Mutating a nanobody against a DUF1801 protein

The target was a DUF1801 domain-containing protein from a Deltaproteobacteria bacterium.

Target sequence: MPPEPVVDAWLTGLNHPQEAVIAAVRQLVLTADPRVSEGLKWNAGSFRHRDWFATFRVVGPKGPGPVQLVIHRGAKPQPDAPRPDDPAGLLRWQAPDRALITFADLAAVEAHATPLQDLVRAWLDGMPRPL

Starting nanobody, numbered sequentially along the chain: QVKLEESGGGLVQAGGSLRLSCAASERISRRLFMAWFRQAPGAEREFVAVINWSGDRIYYADSVKGRFTISRDNAKVTVYLQMNNLKREDTAVYFCAVANAGTGRVLESDVFYWGQGTQVTVSS

All structures and binding outcomes here were computed, not measured.

Carrying Phe112 to Ile in CDR3, the binder was predicted to bind worse than the starting design, the initial reference. The phenylalanine had rested against target Gly60 and Pro61, whereas isoleucine reached only Pro61. A flat ring probably covered this loop better, and a new salt bridge from binder Glu26 to target Lys62 did not compensate.

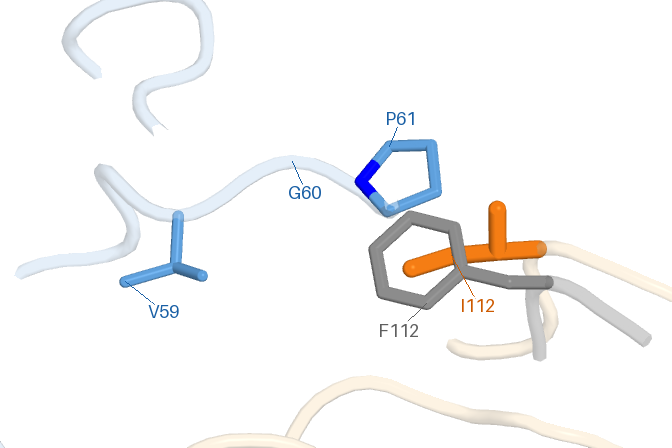
Phe112 to Ile beside target Val59, Gly60 and Pro61, with the old side chain gray, the new one orange and target residues blue. Dashes in these pictures mark polar contacts in a single prediction; only those that persist from model to model count as bonds in the text.

Versus the reference, Gly102 to Lys in CDR3 was predicted to bind far worse. Glycine had only grazed target Trp42 and Arg98, and the mutant could not be placed on the target with confidence. Any explanation is therefore tentative, but a long, positive side chain would probably be crowded and repelled near target Arg57 and Arg98.

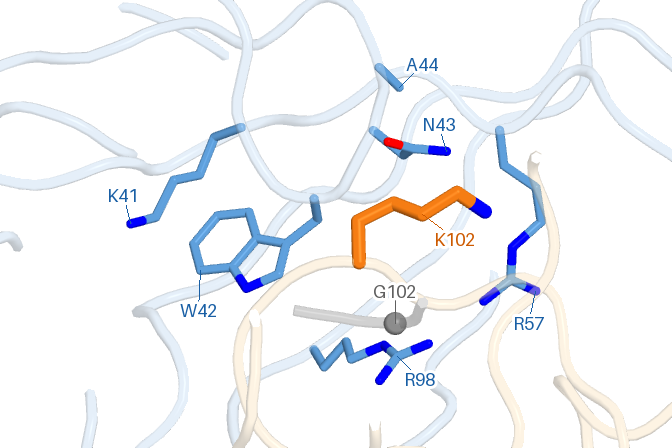
Gly102 to Lys, laid onto the reference pose, near target Trp42, Arg57 and Arg98.

With Arg57 to Asn in its CDR2, the binder plausibly bound better in the model. The arginine had made no stable contact. Asparagine lay against target Trp42 and hydrogen-bonded to its backbone, while binder Phe33, Asn52 and Tyr59 gained contacts with target Trp42, Asn43 and Ala75, respectively. The shorter side chain seemed to let this face settle in, and the mutant became the reference.

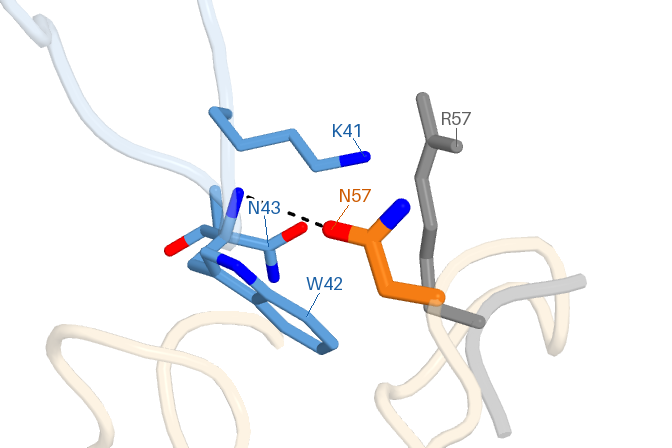
Binder Arg57 to Asn beside target Lys41, Trp42 and Asn43.

In the CDR3 mutant Arg105 to His, predicted binding was preserved. Histidine gave up the salt bridge to target Asp97, but still touched Ala75 and Pro77 and added a side-chain hydrogen bond to target Arg98. These and nearby shifts may have balanced out. Like every mutation that merely tied, it was not kept.

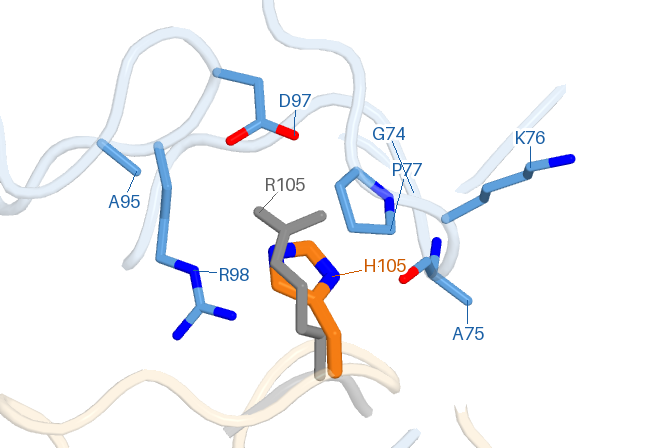
Arg105 to His among target Ala75, Pro77, Asp97 and Arg98.

Tyr113 to Arg in CDR3 appeared to have no effect on predicted binding. Tyrosine had leaned on target Pro61, and arginine found no lasting partner. This ring evidently mattered less than its neighbor, Phe112.

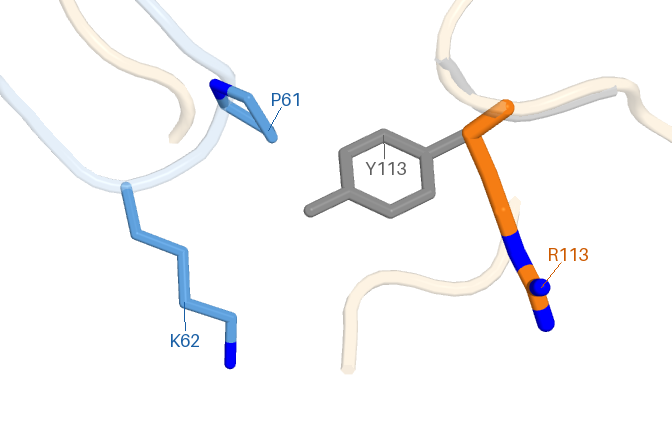
Tyr113 to Arg near target Pro61 and Lys62.

With Tyr59 to Glu in CDR2, computed binding came out about equal to the reference. Tyrosine had touched target Ala75 and hydrogen-bonded to its backbone. Glutamate lost that bond but lay against both Trp42 and Ala75, suggesting that covering this surface was sufficient.

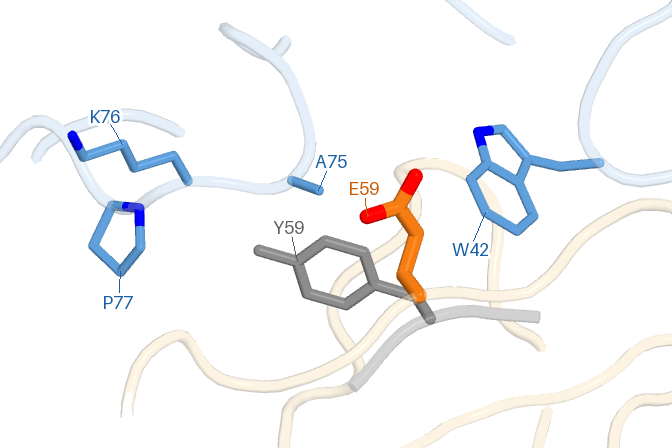
Tyr59 to Glu beside target Trp42, Ala75 and Lys76.

Carrying Leu107 to Ile in CDR3, the binder was essentially unchanged in predicted binding. Both isomers packed against target Gln94 and Arg98, so the position of the branch seemed unimportant.

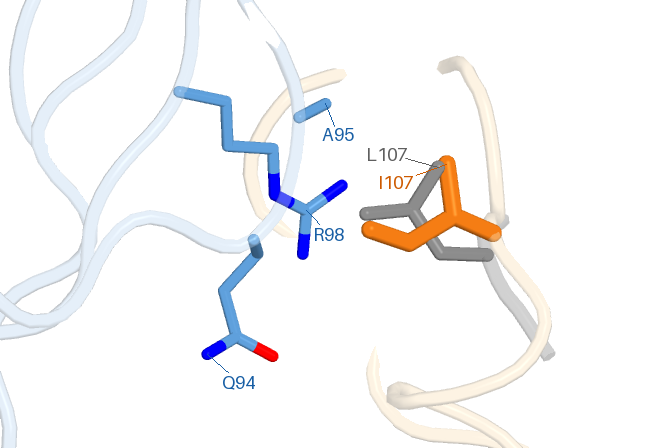
Leu107 to Ile against target Gln94, Ala95 and Arg98.

Versus the reference, Arg31 to Asn in CDR1 was predicted to bind about equally well. Arginine had reached a target helix, hydrogen-bonding to the Gly13 backbone and touching Leu14, as well as Val59 in a loop. Asparagine kept only Val59, so the helix contacts apparently contributed little.

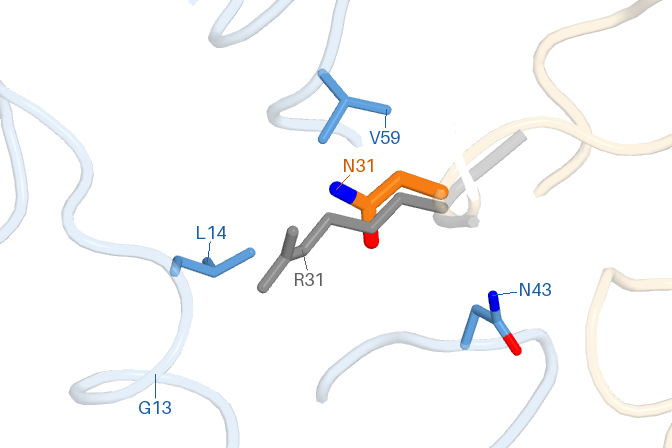
Arg31 to Asn near target Gly13, Leu14 and Val59.

With Asp110 to Ser in CDR3, the modelled binder plausibly bound worse. Aspartate had formed salt bridges with target Arg57 and Arg98, on neighboring strands. Serine offered only a hydrogen bond to Arg57, and binder Gly102 lost its backbone bonds to target Thr55 and His72. A small neutral group probably anchored the loop less well on this positive patch.

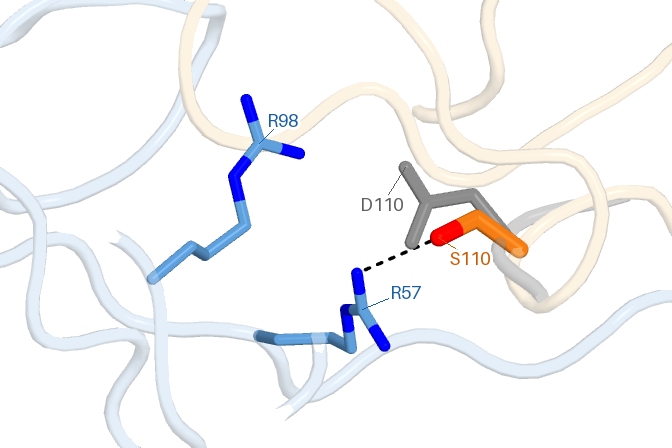
Asp110 to Ser facing target Arg57 and Arg98.

In the CDR3 mutant Gly102 to Asp, predicted binding was enhanced. Glycine had offered only backbone hydrogen bonds, to target Thr55 and His72. Aspartate kept the Thr55 bond, packed against target Thr55, Arg57 and Val70, and formed salt bridges with Arg57 and Arg98. Unlike lysine, this short hydrogen-bond acceptor probably both fitted the space and suited the arginines. It was carried into the new reference.

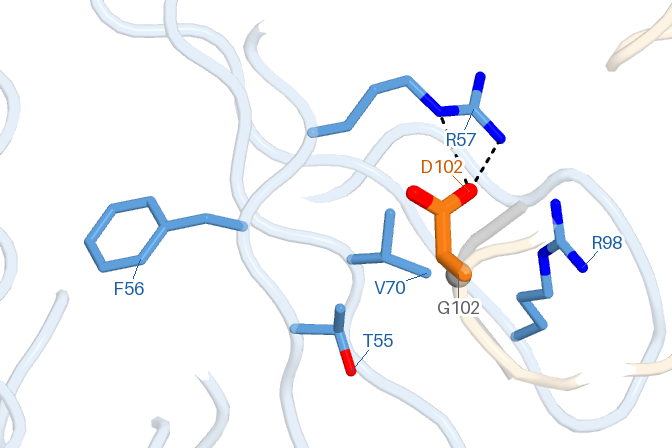
Gly102 to Asp among target Thr55, Arg57, Val70 and Arg98.

Thr103 to Leu in CDR3 appeared to impair predicted binding severely. Like threonine, leucine touched target His72 and Arg98, and it added Val70 and a backbone hydrogen bond to Trp42. However, binder Leu32 left target Pro61, binder Asn57 stopped packing against Trp42, and Asp102 lost its bond to target Thr55. The extra bulk may have pushed the surrounding loops out of place.

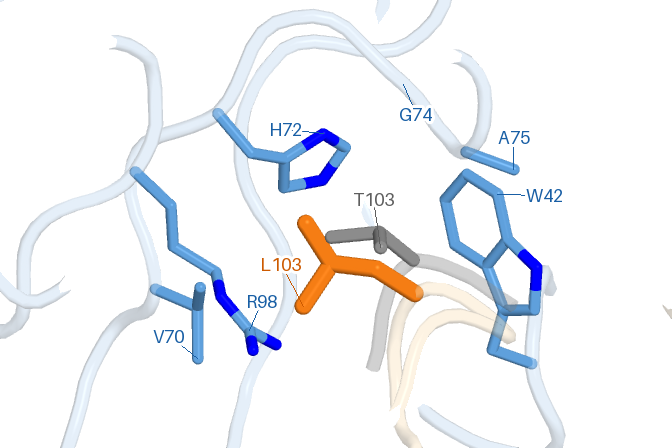
Thr103 to Leu among target Trp42, Val70, His72 and Arg98.

With Asn52 to Arg in CDR2, predicted binding came out far weaker than for the reference. Arginine kept the hydrogen bond to target Asn43 and also packed against it, but binder Phe33 lost touch with target Trp42 and Asn43. The long, positive side chain probably disturbed the fit around this target loop.

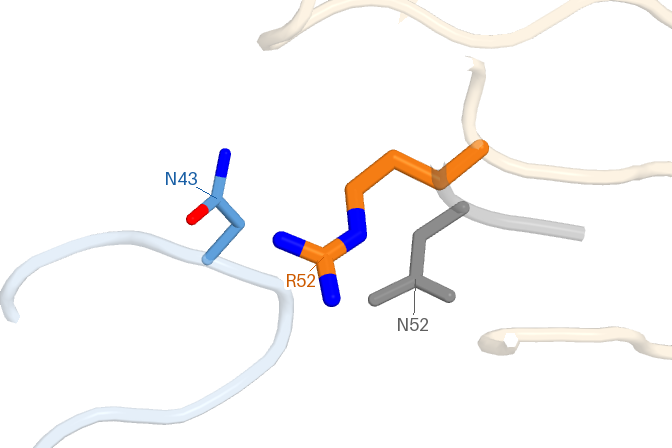
Asn52 to Arg beside target Asn43.

Carrying Met34 to Thr in CDR1, the binder showed about the same predicted binding. Neither side chain made consistent contact with the target, which fits a position outside the interface.

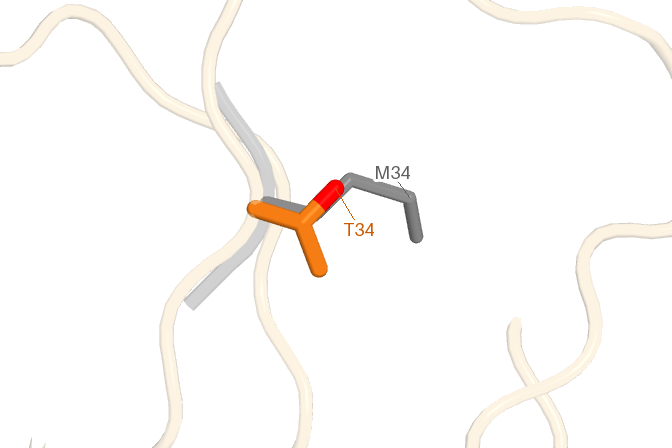
Met34 to Thr, with no target residue close enough to be drawn.

Versus the reference, Arg30 to Ser in CDR1 was expected to bind about as well. Both residues merely brushed target Asn43, so the lost length and charge seemed to cost little.

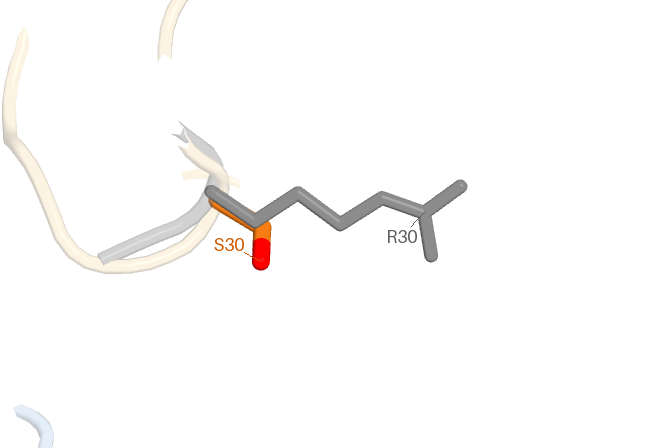
Arg30 to Ser, with no target residue near enough to be shown.

With Asn52 to Asp in CDR2, the binder plausibly bound better, by the prediction. Aspartate kept the hydrogen bond to target Asn43, and binder Asn57 gained one to the same residue, although Phe33 stopped touching it and Asp102 lost its bond to target Thr55. A carboxylate may accept the Asn43 bond more firmly without adding bulk, but the contacts only partly explained the gain. This mutant became the reference.

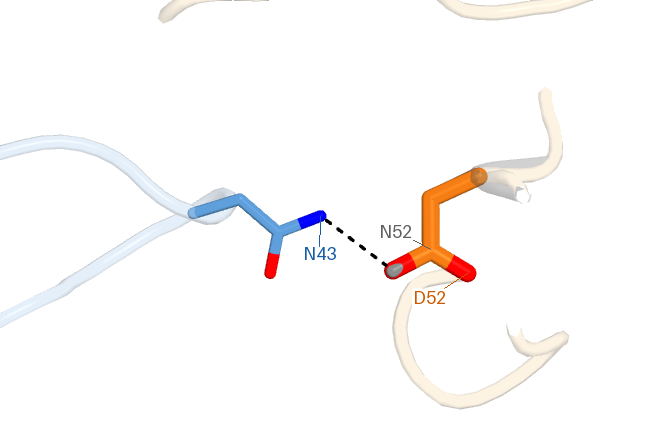
Asn52 to Asp beside target Asn43.

In the CDR3 mutant Asp102 to Val, predicted binding was diminished. Valine packed against target Thr55, Arg57 and Val70 as aspartate had, but could not form the salt bridge to Arg57. Binder Val50 and Asn57 also lost their packing against target Trp42. Filling the space was apparently not enough without a polar partner for the arginine.

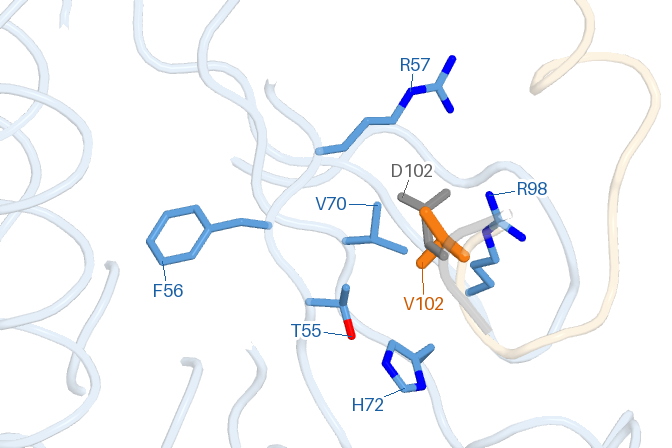
Asp102 to Val among target Thr55, Arg57, Val70 and Arg98.

Tyr59 to Trp in CDR2 appeared to leave predicted binding as it was. The larger ring covered target Trp42 and Ala75, just as tyrosine had. Together with the glutamate mutant, this suggested a position tolerant of both size and charge.

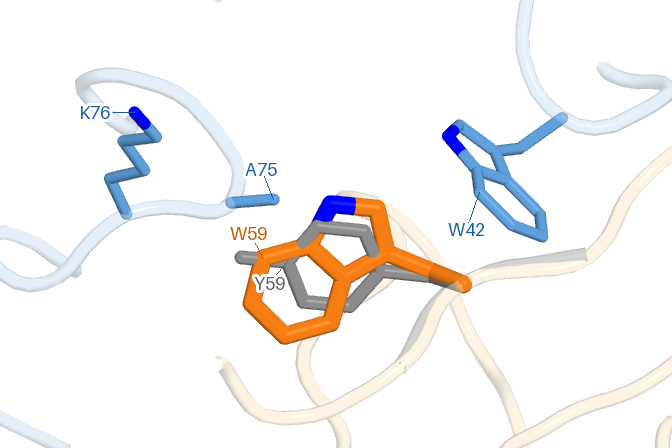
Tyr59 to Trp against target Trp42, Ala75 and Lys76.

With Asp102 to Asn in CDR3, computed binding came out level with the reference. Asparagine kept the same packing and replaced the salt bridge with hydrogen bonds to target Arg57 and the Phe56 backbone. Set beside glycine, lysine and valine, this implied that the site favored a short polar side chain able to bond to target Arg57, with a negative charge optional.

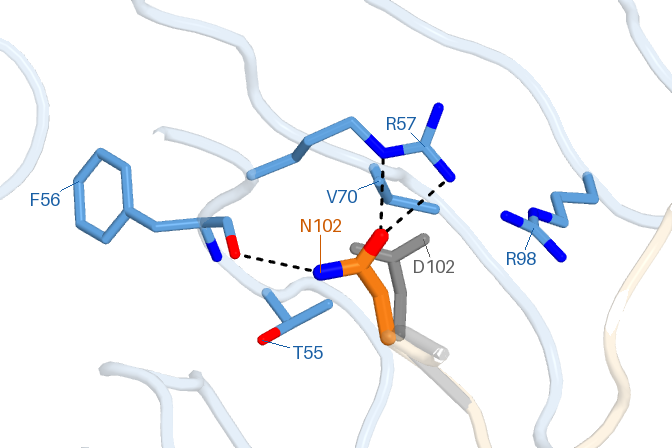
Asp102 to Asn among target Thr55, Phe56, Arg57 and Val70.

The best design overall combined the binder mutations Arg57 to Asn, Gly102 to Asp and Asn52 to Asp. It was predicted to bind far better than the starting nanobody, with a confidently modelled interface.

Final sequence: QVKLEESGGGLVQAGGSLRLSCAASERISRRLFMAWFRQAPGAEREFVAVIDWSGDNIYYADSVKGRFTISRDNAKVTVYLQMNNLKREDTAVYFCAVANADTGRVLESDVFYWGQGTQVTVSS

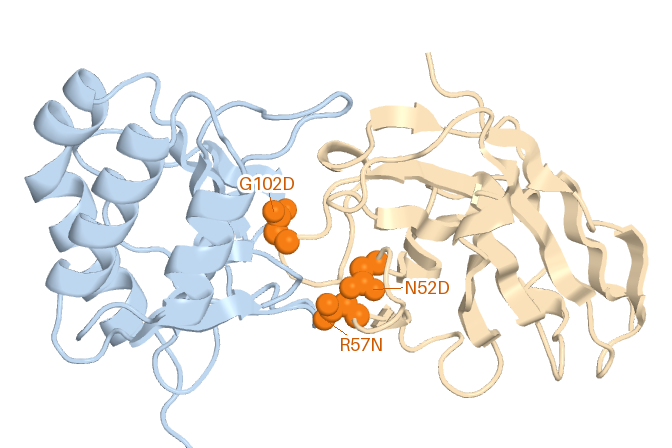
The whole final complex, with the target pale blue, the binder pale orange and the side chains that differ from the start as orange spheres.

The predictions favored a binder that satisfied two main regions of the target. At the positive patch of target Arg57 and Arg98, they favored aspartate at binder position 110, aspartate or asparagine at 102, and the compact threonine at 103. At the target's Trp42 and Asn43 loop, they favored short polar side chains, namely Asp52 and Asn57, with Phe33 and Val50 resting against the tryptophan. Further along, they preferred the ring of binder Phe112 over target Gly60 and Pro61.

Binder positions 30, 31, 34, 59, 105, 107 and 113 tolerated the replacements tried, without predicted gain. The predictions argued most strongly against long, positive side chains at 52 and 102 and leucine's bulk at 103. They also disfavored valine at 102, serine at 110 and isoleucine at 112, each of which gave up a contact that the reference had made.